# Shaping a minibinder against a DUF6036 protein

The target is a DUF6036 domain-containing protein from Bacteria division WOR-3, possibly a single domain of it: MKIQDIIKALNEEGVTYAVIGGVAVVLYGYVRFTKDIDLIIDFSETNVRRLISALSRLQFQPGVPVNPMDIADAAKRQEWIQEKNAQVVTFYNPHSQLLQIDILLTKSLSEVKTIKQQIDDLEICVVDYDDLIAMKKAVGRPTDLIDVEKLEQIKDA

The starting design is a 63-residue minibinder: RSALDRRLEGMSDQEKLELLAREALRADRAGDSRRFQRVLRIGERNGIQRFAVKVARARWRAQ

Predicted structure:
Amino acid sequence: MKIQDIIKALNEEGVTYAVIGGVAVVLYGYVRFTKDIDLIIDFSETNVRRLISALSRLQFQPGVPVNPMDIADAAKRQEWIQEKNAQVVTFYNPHSQLLQIDILLTKSLSEVKTIKQQIDDLEICVVDYDDLIAMKKAVGRPTDLIDVEKLEQIKDA
Amino acid sequence: RSALDRRLEGMSDQEKLELLAREALRADRAGDSRRFQRVLRIGERNGIQRFAVKVARARWRAQ
Repeated sequence: MKIQDIIKALNEEGVTYAVIGGVAVVLYGYVRFTKDIDLIIDFSETNVRRLISALSRLQFQPGVPVNPMDIADAAKRQEWIQEKNAQVVTFYNPHSQLLQIDILLTKSLSEVKTIKQQIDDLEICVVDYDDLIAMKKAVGRPTDLIDVEKLEQIKDA
Repeated sequence: RSALDRRLEGMSDQEKLELLAREALRADRAGDSRRFQRVLRIGERNGIQRFAVKVARARWRAQ
């Protein structure tokens, strides 16, 4: 199971998404090891159903015992964020343990600018560069700030 | 060990990526799919993910 297989499945199911996090960093030119796919999505019921269909086809399941359709429920997302300090819902495939899919809970796709990149025959929707930088600065972990520094060095070269 | 492996020795990851992407683009332009796959395998054993090489090559082709 590769990153490209997951993106292809999302596209085939018509999921509205953008890639963020480490895969987005690689897409903007900073090479570092990244194995997880971080996604920002549209939270409509239609889109969440399409997401679940794509992930189920790839045998991904939630890392915790939740009803995955609850991702579409704003009150449930707020409960997870505020009461359980959750930032993401993680999906994993028991048969492919090296790859996780994280769905960001704290921000909707409508709150960010996105672009499309073409990698061979694969179209990848990714968060805009400026929004990626802003998101990483807001999180501010050491790895996020290294990503920002490296990406800014690449852009200025 | 291939000649490409020797060229990669001592390079930073960003330098390796740039060389691998250039070699992948050359193979692609020559229509040489076996050479292309070999470049990806060499990159992988030298710590550069195949996906990163494909992205870097695609960015160069668009220039």

The site on the target combines a hydrophobic patch (Ile3, Ile7, Val23, Val26, Leu27, Ile119, Ile124), a loop running through Gly29, Val31, Arg32, Phe33 and Thr34, and a polar rim (Lys2, Gln4, Asp120). All structures and binding changes here are computed, not measured.

Each step makes substitutions in the reference, the best binder so far, which is initially the starting design.

## The hydrophobic patch and neighboring loop

What happens when we change leucine 17 to asparagine, glutamine 49 to alanine and phenylalanine 51 to leucine? Predicted binding is reduced, and no reliable pose emerges. In the reference, Phe51 rests against the target's Gln4, Val23, Val26, Leu27 and Ile124, Leu17 against its Val31, and Gln49 against its Phe33, with a hydrogen bond to the Thr34 backbone. Smaller or more polar replacements plausibly weaken all three footholds.

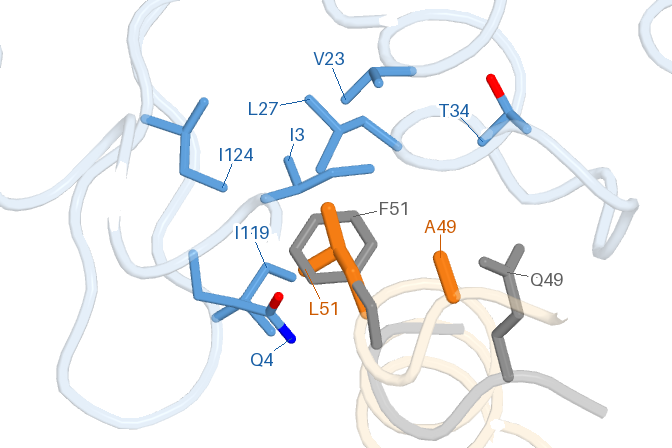
Phenylalanine 51 to leucine and glutamine 49 to alanine near the target's Val23, Leu27 and Thr34, with old side chains gray, new ones orange and target residues blue. The close-ups each come from a single predicted structure, whose polar contacts are dashed; the text counts only contacts that most of the models share.

How about isoleucine 48 to valine, lysine 54 to glycine and valine 55 to isoleucine? This ranks worse, with its placement uncertain. Ile48 and Lys54 only graze the target, whereas Val55 sits against its Leu27 and Ile119. Isoleucine may crowd that spot, and glycine may loosen the binder's fourth helix.

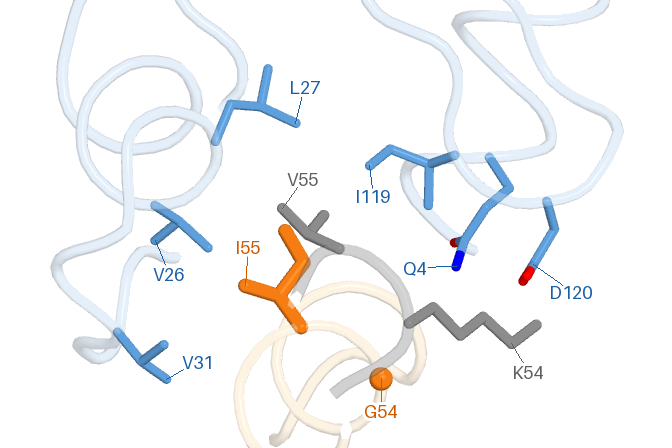
Valine 55 to isoleucine and lysine 54 to glycine near the target's Gln4, Leu27 and Ile119.

Does it help to turn serine 12 to threonine, glutamine 49 to serine and lysine 54 to leucine? The variant underperforms in silico and finds no dependable pose. Of the three original residues, only Gln49 has substantial contacts, and serine may be too short to keep them.

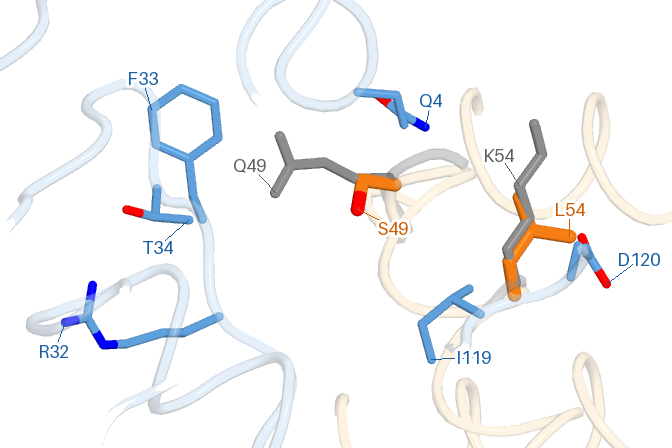
Lysine 54 to leucine and glutamine 49 to serine near the target's Gln4, Phe33 and Thr34.

What of adding negative charge, with arginine 34 to glutamate, arginine 38 to glutamate and glutamine 49 to aspartate? Predicted binding is essentially unchanged, and the reference stays. Neither arginine has a steady target contact, and the variant's pose is too uncertain to show what replaces Gln49's interactions.

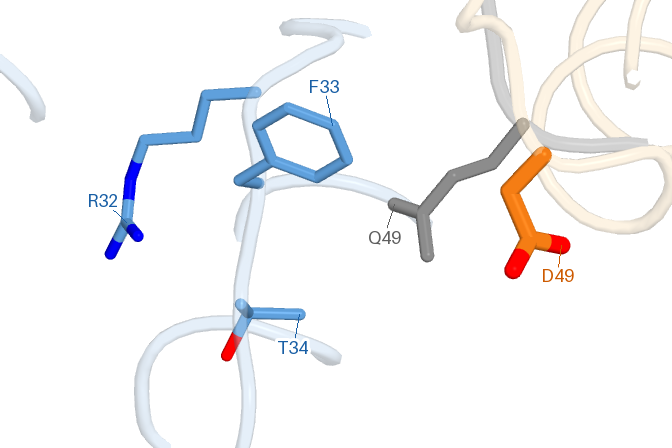
Glutamine 49 to aspartate near the target's Arg32, Phe33 and Thr34.

Suppose we take glutamine 14 to valine, arginine 57 to leucine and arginine 59 to valine? The set is predicted to be deleterious, and no pose is trustworthy. Gln14 hydrogen-bonds to the target's backbone at Gly29 and Val31, Arg59 does so at Leu27, and Arg57 forms a salt bridge with its Asp120. Hydrocarbon side chains can supply none of these bonds.

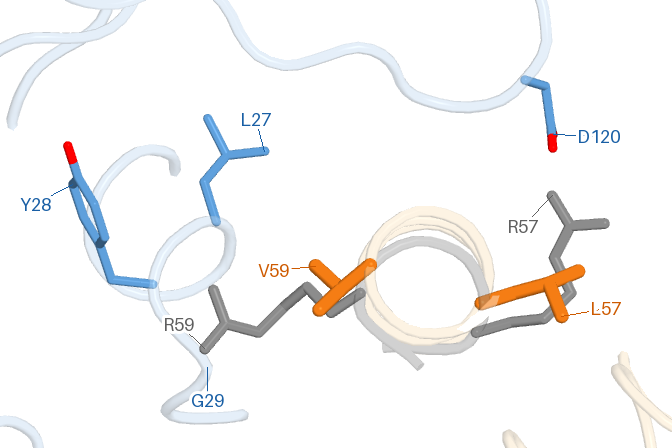
Arginine 59 to valine and arginine 57 to leucine, overlaid on the earlier pose near the target's Leu27 and Asp120.

And if glutamine 14 to valine is paired with alanine 58 to proline? This ranks worse too, without a clear placement. Valine again lacks the hydrogen-bonding amide. Ala58 merely brushes the target's Gln118 and Ile119, but proline could distort the helix carrying Phe51 and Val55.

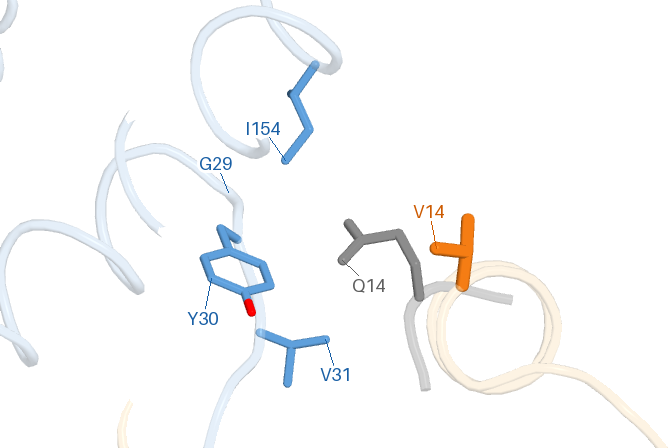
Glutamine 14 to valine, overlaid on the earlier pose near the target's Gly29 and Val31.

How do glutamate 18 to aspartate, arginine 38 to glutamate and glutamine 49 to lysine fare? Predicted binding is reduced, and the pose is unresolved. Only position 49 starts with steady contacts, and a positive charge there may sit poorly near the target's Arg32.

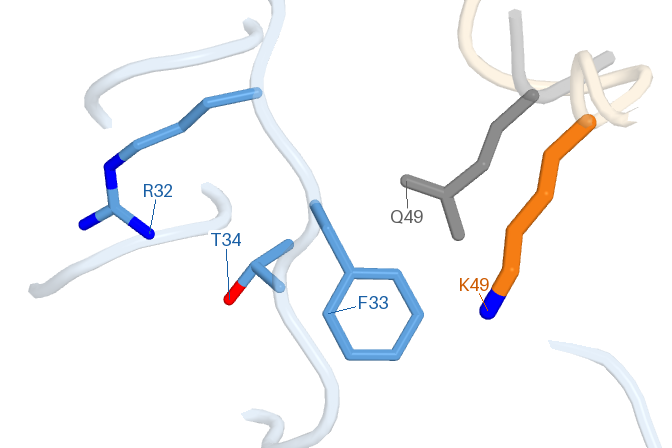
Glutamine 49 to lysine near the target's Arg32, Phe33 and Thr34.

What about isoleucine 48 to arginine with valine 55 to leucine? The pair underperforms in silico, giving no credible pose. Arginine puts a charge where Ile48 skims the target's Val31. Leucine, like isoleucine earlier, may overfill the space beside its Leu27 and Ile119.

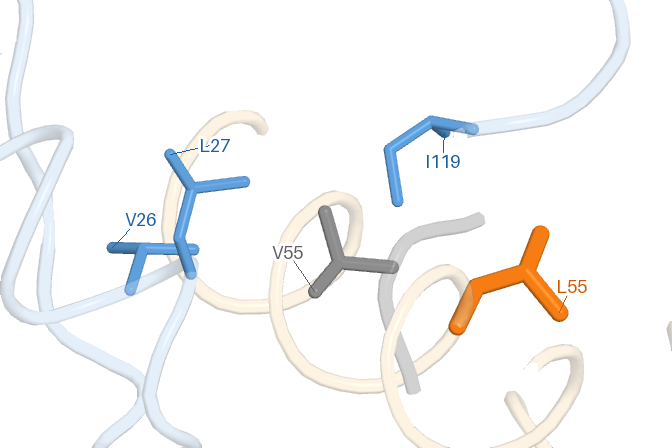
Valine 55 to leucine, overlaid on the earlier pose near the target's Val26, Leu27 and Ile119.

Now combine glutamine 14 to valine, phenylalanine 51 to tyrosine and valine 55 to leucine: what follows? The design ranks worse and cannot be placed reliably. Tyrosine would bring a hydroxyl into the largely hydrophobic surroundings of Phe51, but the other two substitutions could equally be responsible.

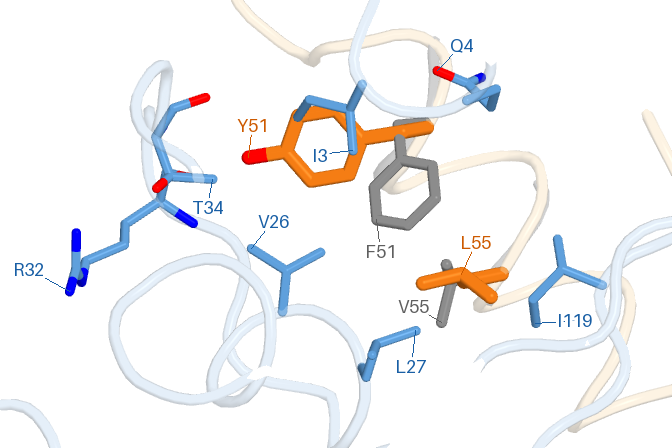
Phenylalanine 51 to tyrosine and valine 55 to leucine near the target's Ile3, Val26, Leu27 and Ile119.

## The polar rim and adjoining helices

What do arginine 50 to glutamate and lysine 54 to leucine do? Predicted binding is greatly improved, and this becomes the reference. Arg50 has no steady partner, whereas Glu50 forms a salt bridge with the target's Lys2 and a hydrogen bond to its Gln4. Leu54 packs against that same Gln4, which lysine only grazes. The binder's Phe51, Ala58 and Arg59 also gain packing on the target's Ile7, Ile119 and Tyr28, respectively. Charge complementarity at Lys2 is a likely reason, though Glu50 is not tested alone.

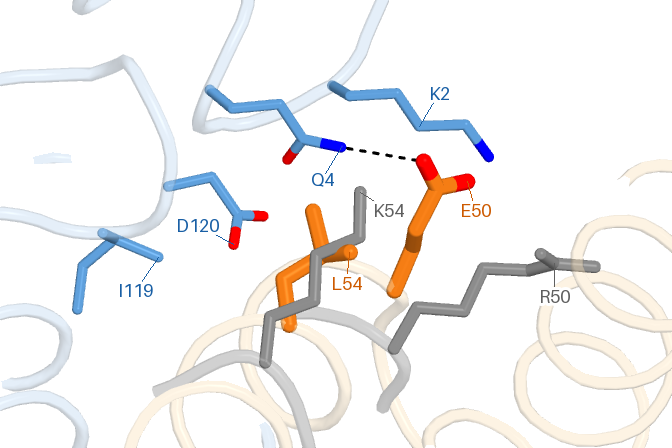
Lysine 54 to leucine and arginine 50 to glutamate near the target's Lys2, Gln4 and Asp120.

What comes of further acids, through leucine 25 to glutamate, glutamine 37 to glutamate and glutamine 49 to aspartate? The variant ranks far worse. Positions 25 and 37 have no steady target contact before or after. Asp49 still meets the target's Phe33 but loses the bond to its Thr34 backbone, and the recent contacts with its Ile7 and Tyr28 disappear. The binder may have shifted, though the cause is unclear.

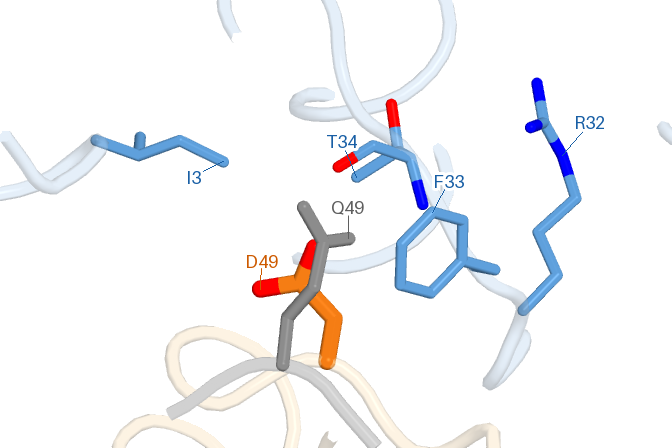
Glutamine 49 to aspartate near the target's Ile3, Phe33 and Thr34.

How does the design respond to glutamate 50 to glutamine, phenylalanine 51 to methionine and alanine 52 to methionine? Predicted binding is sharply reduced, with no convincing pose. Glutamine cannot form a salt bridge with the target's Lys2. Flexible methionine may fill the patch less well than Phe51's ring, and is much bulkier than Ala52, which lies close to the target's Val26 and Val31.

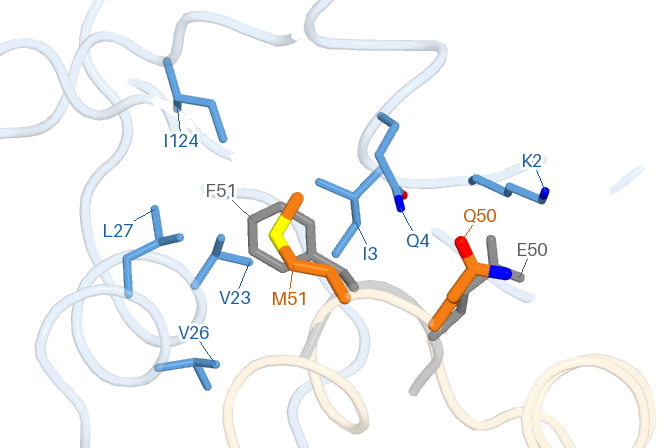
Phenylalanine 51 to methionine and glutamate 50 to glutamine near the target's Lys2, Gln4, Val23 and Leu27.

What if we change glutamate 44 to arginine, arginine 59 to lysine and arginine 61 to isoleucine? This underperforms in silico. Two salt bridges of the reference vanish, Glu44 to the target's Lys2 and Arg61 to its Asp120, and Leu54 leaves its Gln4. Lys59 keeps the bond to the target's Leu27 backbone and trades Tyr28 packing for a hydrogen bond to Gln117, apparently too little compensation.

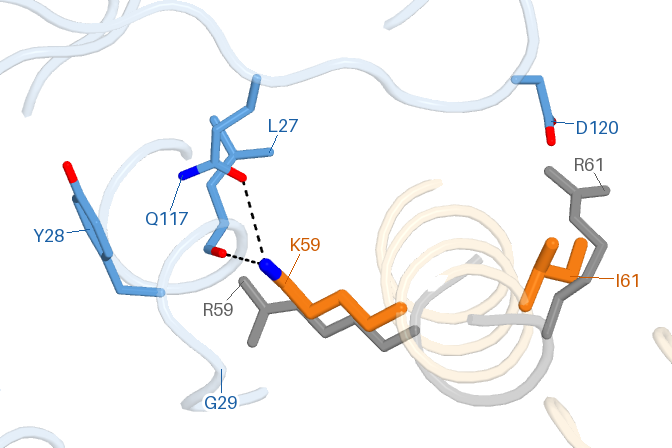
Arginine 59 to lysine and arginine 61 to isoleucine near the target's Leu27, Gln117 and Asp120.

What do we get from leucine 20 to isoleucine, glutamine 37 to glutamate and arginine 38 to glutamate? This strongly outperforms the reference in silico and replaces it. None of these positions steadily touches the target before or after, yet the interface rearranges. The binder's Asp13 gains packing on the target's Phe33, while Gln14 packs on its Arg32 and bonds to its Phe33 backbone. Gln49 leaves the target's Phe33 and Thr34, and Leu54 leaves its Gln4. Altered helix packing or overall charge might be the cause, but the contacts cannot say.

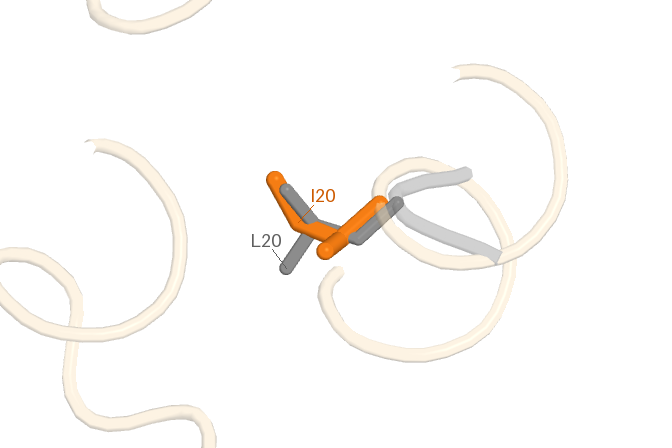
Leucine 20 to isoleucine, with the old binder overlaid on the new pose and no target residue near enough to draw.

## The edges of the patch and the target's loop

Where do glutamate 44 to glutamine and arginine 59 to phenylalanine lead? They are predicted to be deleterious. Arg59 now touches just the target's Gly29, and Phe59 adds Leu27 and Tyr28. However, Gln44 loses the salt bridge to its Lys2, Gln14 loses the bond to its Val31 backbone, and Ala52 leaves its Val26. The extra packing seems not to cover these losses.

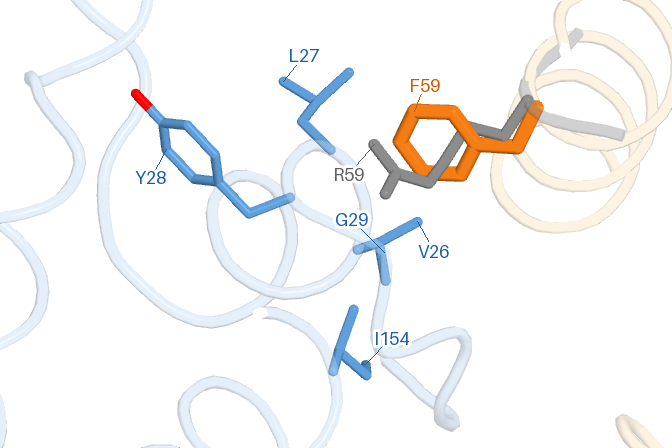
Arginine 59 to phenylalanine near the target's Leu27, Tyr28 and Gly29.

And larger side chains, with alanine 21 to isoleucine, glutamine 49 to tyrosine and alanine 52 to tryptophan? The design ranks much worse, despite new contacts. Ile21 packs against the target's Val31. Tyr49 keeps Ile3 on the target, adds Leu99, and swaps a backbone bond at Met1 for one at Leu98. Trp52 spreads from the target's Val26 to Ile3, Val23 and Thr34. Meanwhile Phe51 loses the target's Val23 and gains Gln4, suggesting that the bulk nudges it out of its seat.

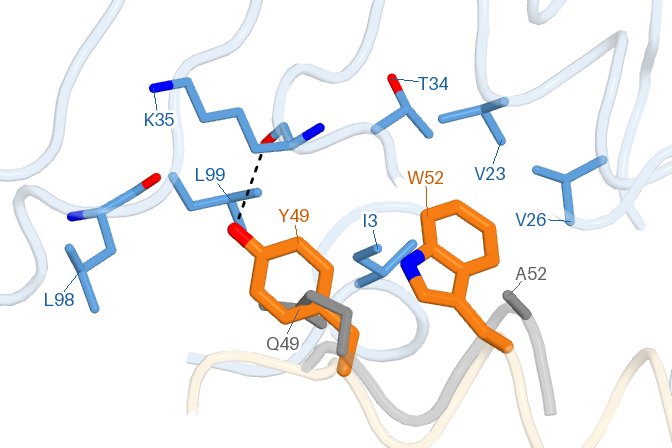
Glutamine 49 to tyrosine and alanine 52 to tryptophan near the target's Ile3, Val23, Val26 and Leu99.

What about aspartate 13 to asparagine, leucine 17 to isoleucine and glycine 47 to lysine? Predicted binding is greatly reduced. Asn13 and Lys47 make no steady contact where their predecessors reach the target's Phe33. Leu17 spans the target's Val31, Arg32 and Phe33, but Ile17 keeps only Val31, and Gln14 loses its hold on all three. Gln49 and Leu54 recover their earlier contacts, so the more favorable arrangement appears to be undone.

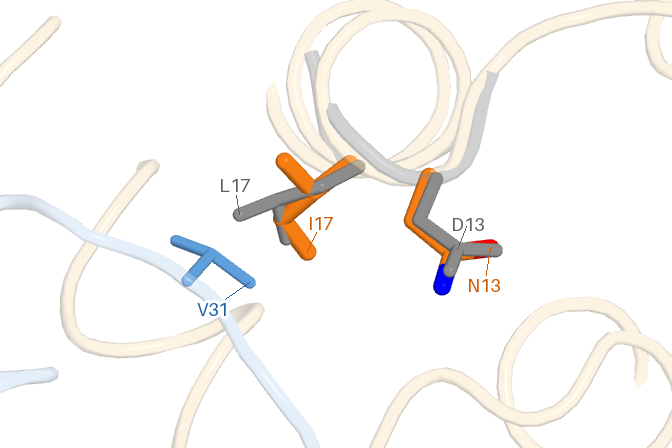
Leucine 17 to isoleucine and aspartate 13 to asparagine, with the old binder overlaid on the new pose near the target's Val31.

## What this target wants

The best design carries Ile20, Glu37, Glu38, Glu50 and Leu54. It ranks far better than the start and has a confidently predicted interface.

Its sequence is: RSALDRRLEGMSDQEKLELIAREALRADRAGDSRRFEEVLRIGERNGIQEFAVLVARARWRAQ

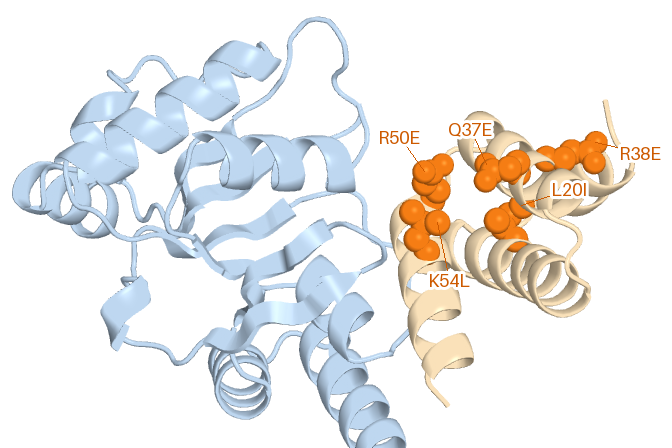
The final complex, with the target pale blue, the binder pale orange and side chains that differ from the start as orange spheres.

Because substitutions come in groups, preferences at single positions are inferences. The predictions favor a hydrophobic center, with Phe51 against the target's Ile3, Ile7, Val23, Val26, Leu27 and Ile124, flanked by compact Ala52 and Val55. At the rim, they favor acidic Glu44 and Glu50 facing the target's Lys2, and basic Arg57 facing its Asp120.

Along the target's loop from Val31 to Phe33, they favor Gln14 for backbone hydrogen bonds, with Asp13, Leu17 and Ile48 for packing. Gln49 reaches the target's Met1 backbone and Ile3, and Arg59 covers its Gly29. Ile20, Glu37 and Glu38 are favored together, although they make no steady contact.

The predictions argue against replacing Phe51, enlarging positions 52 or 55, removing the acids near the target's Lys2, or making position 14 hydrophobic. Here, extra contacts do not guarantee better predicted binding when existing ones are disturbed.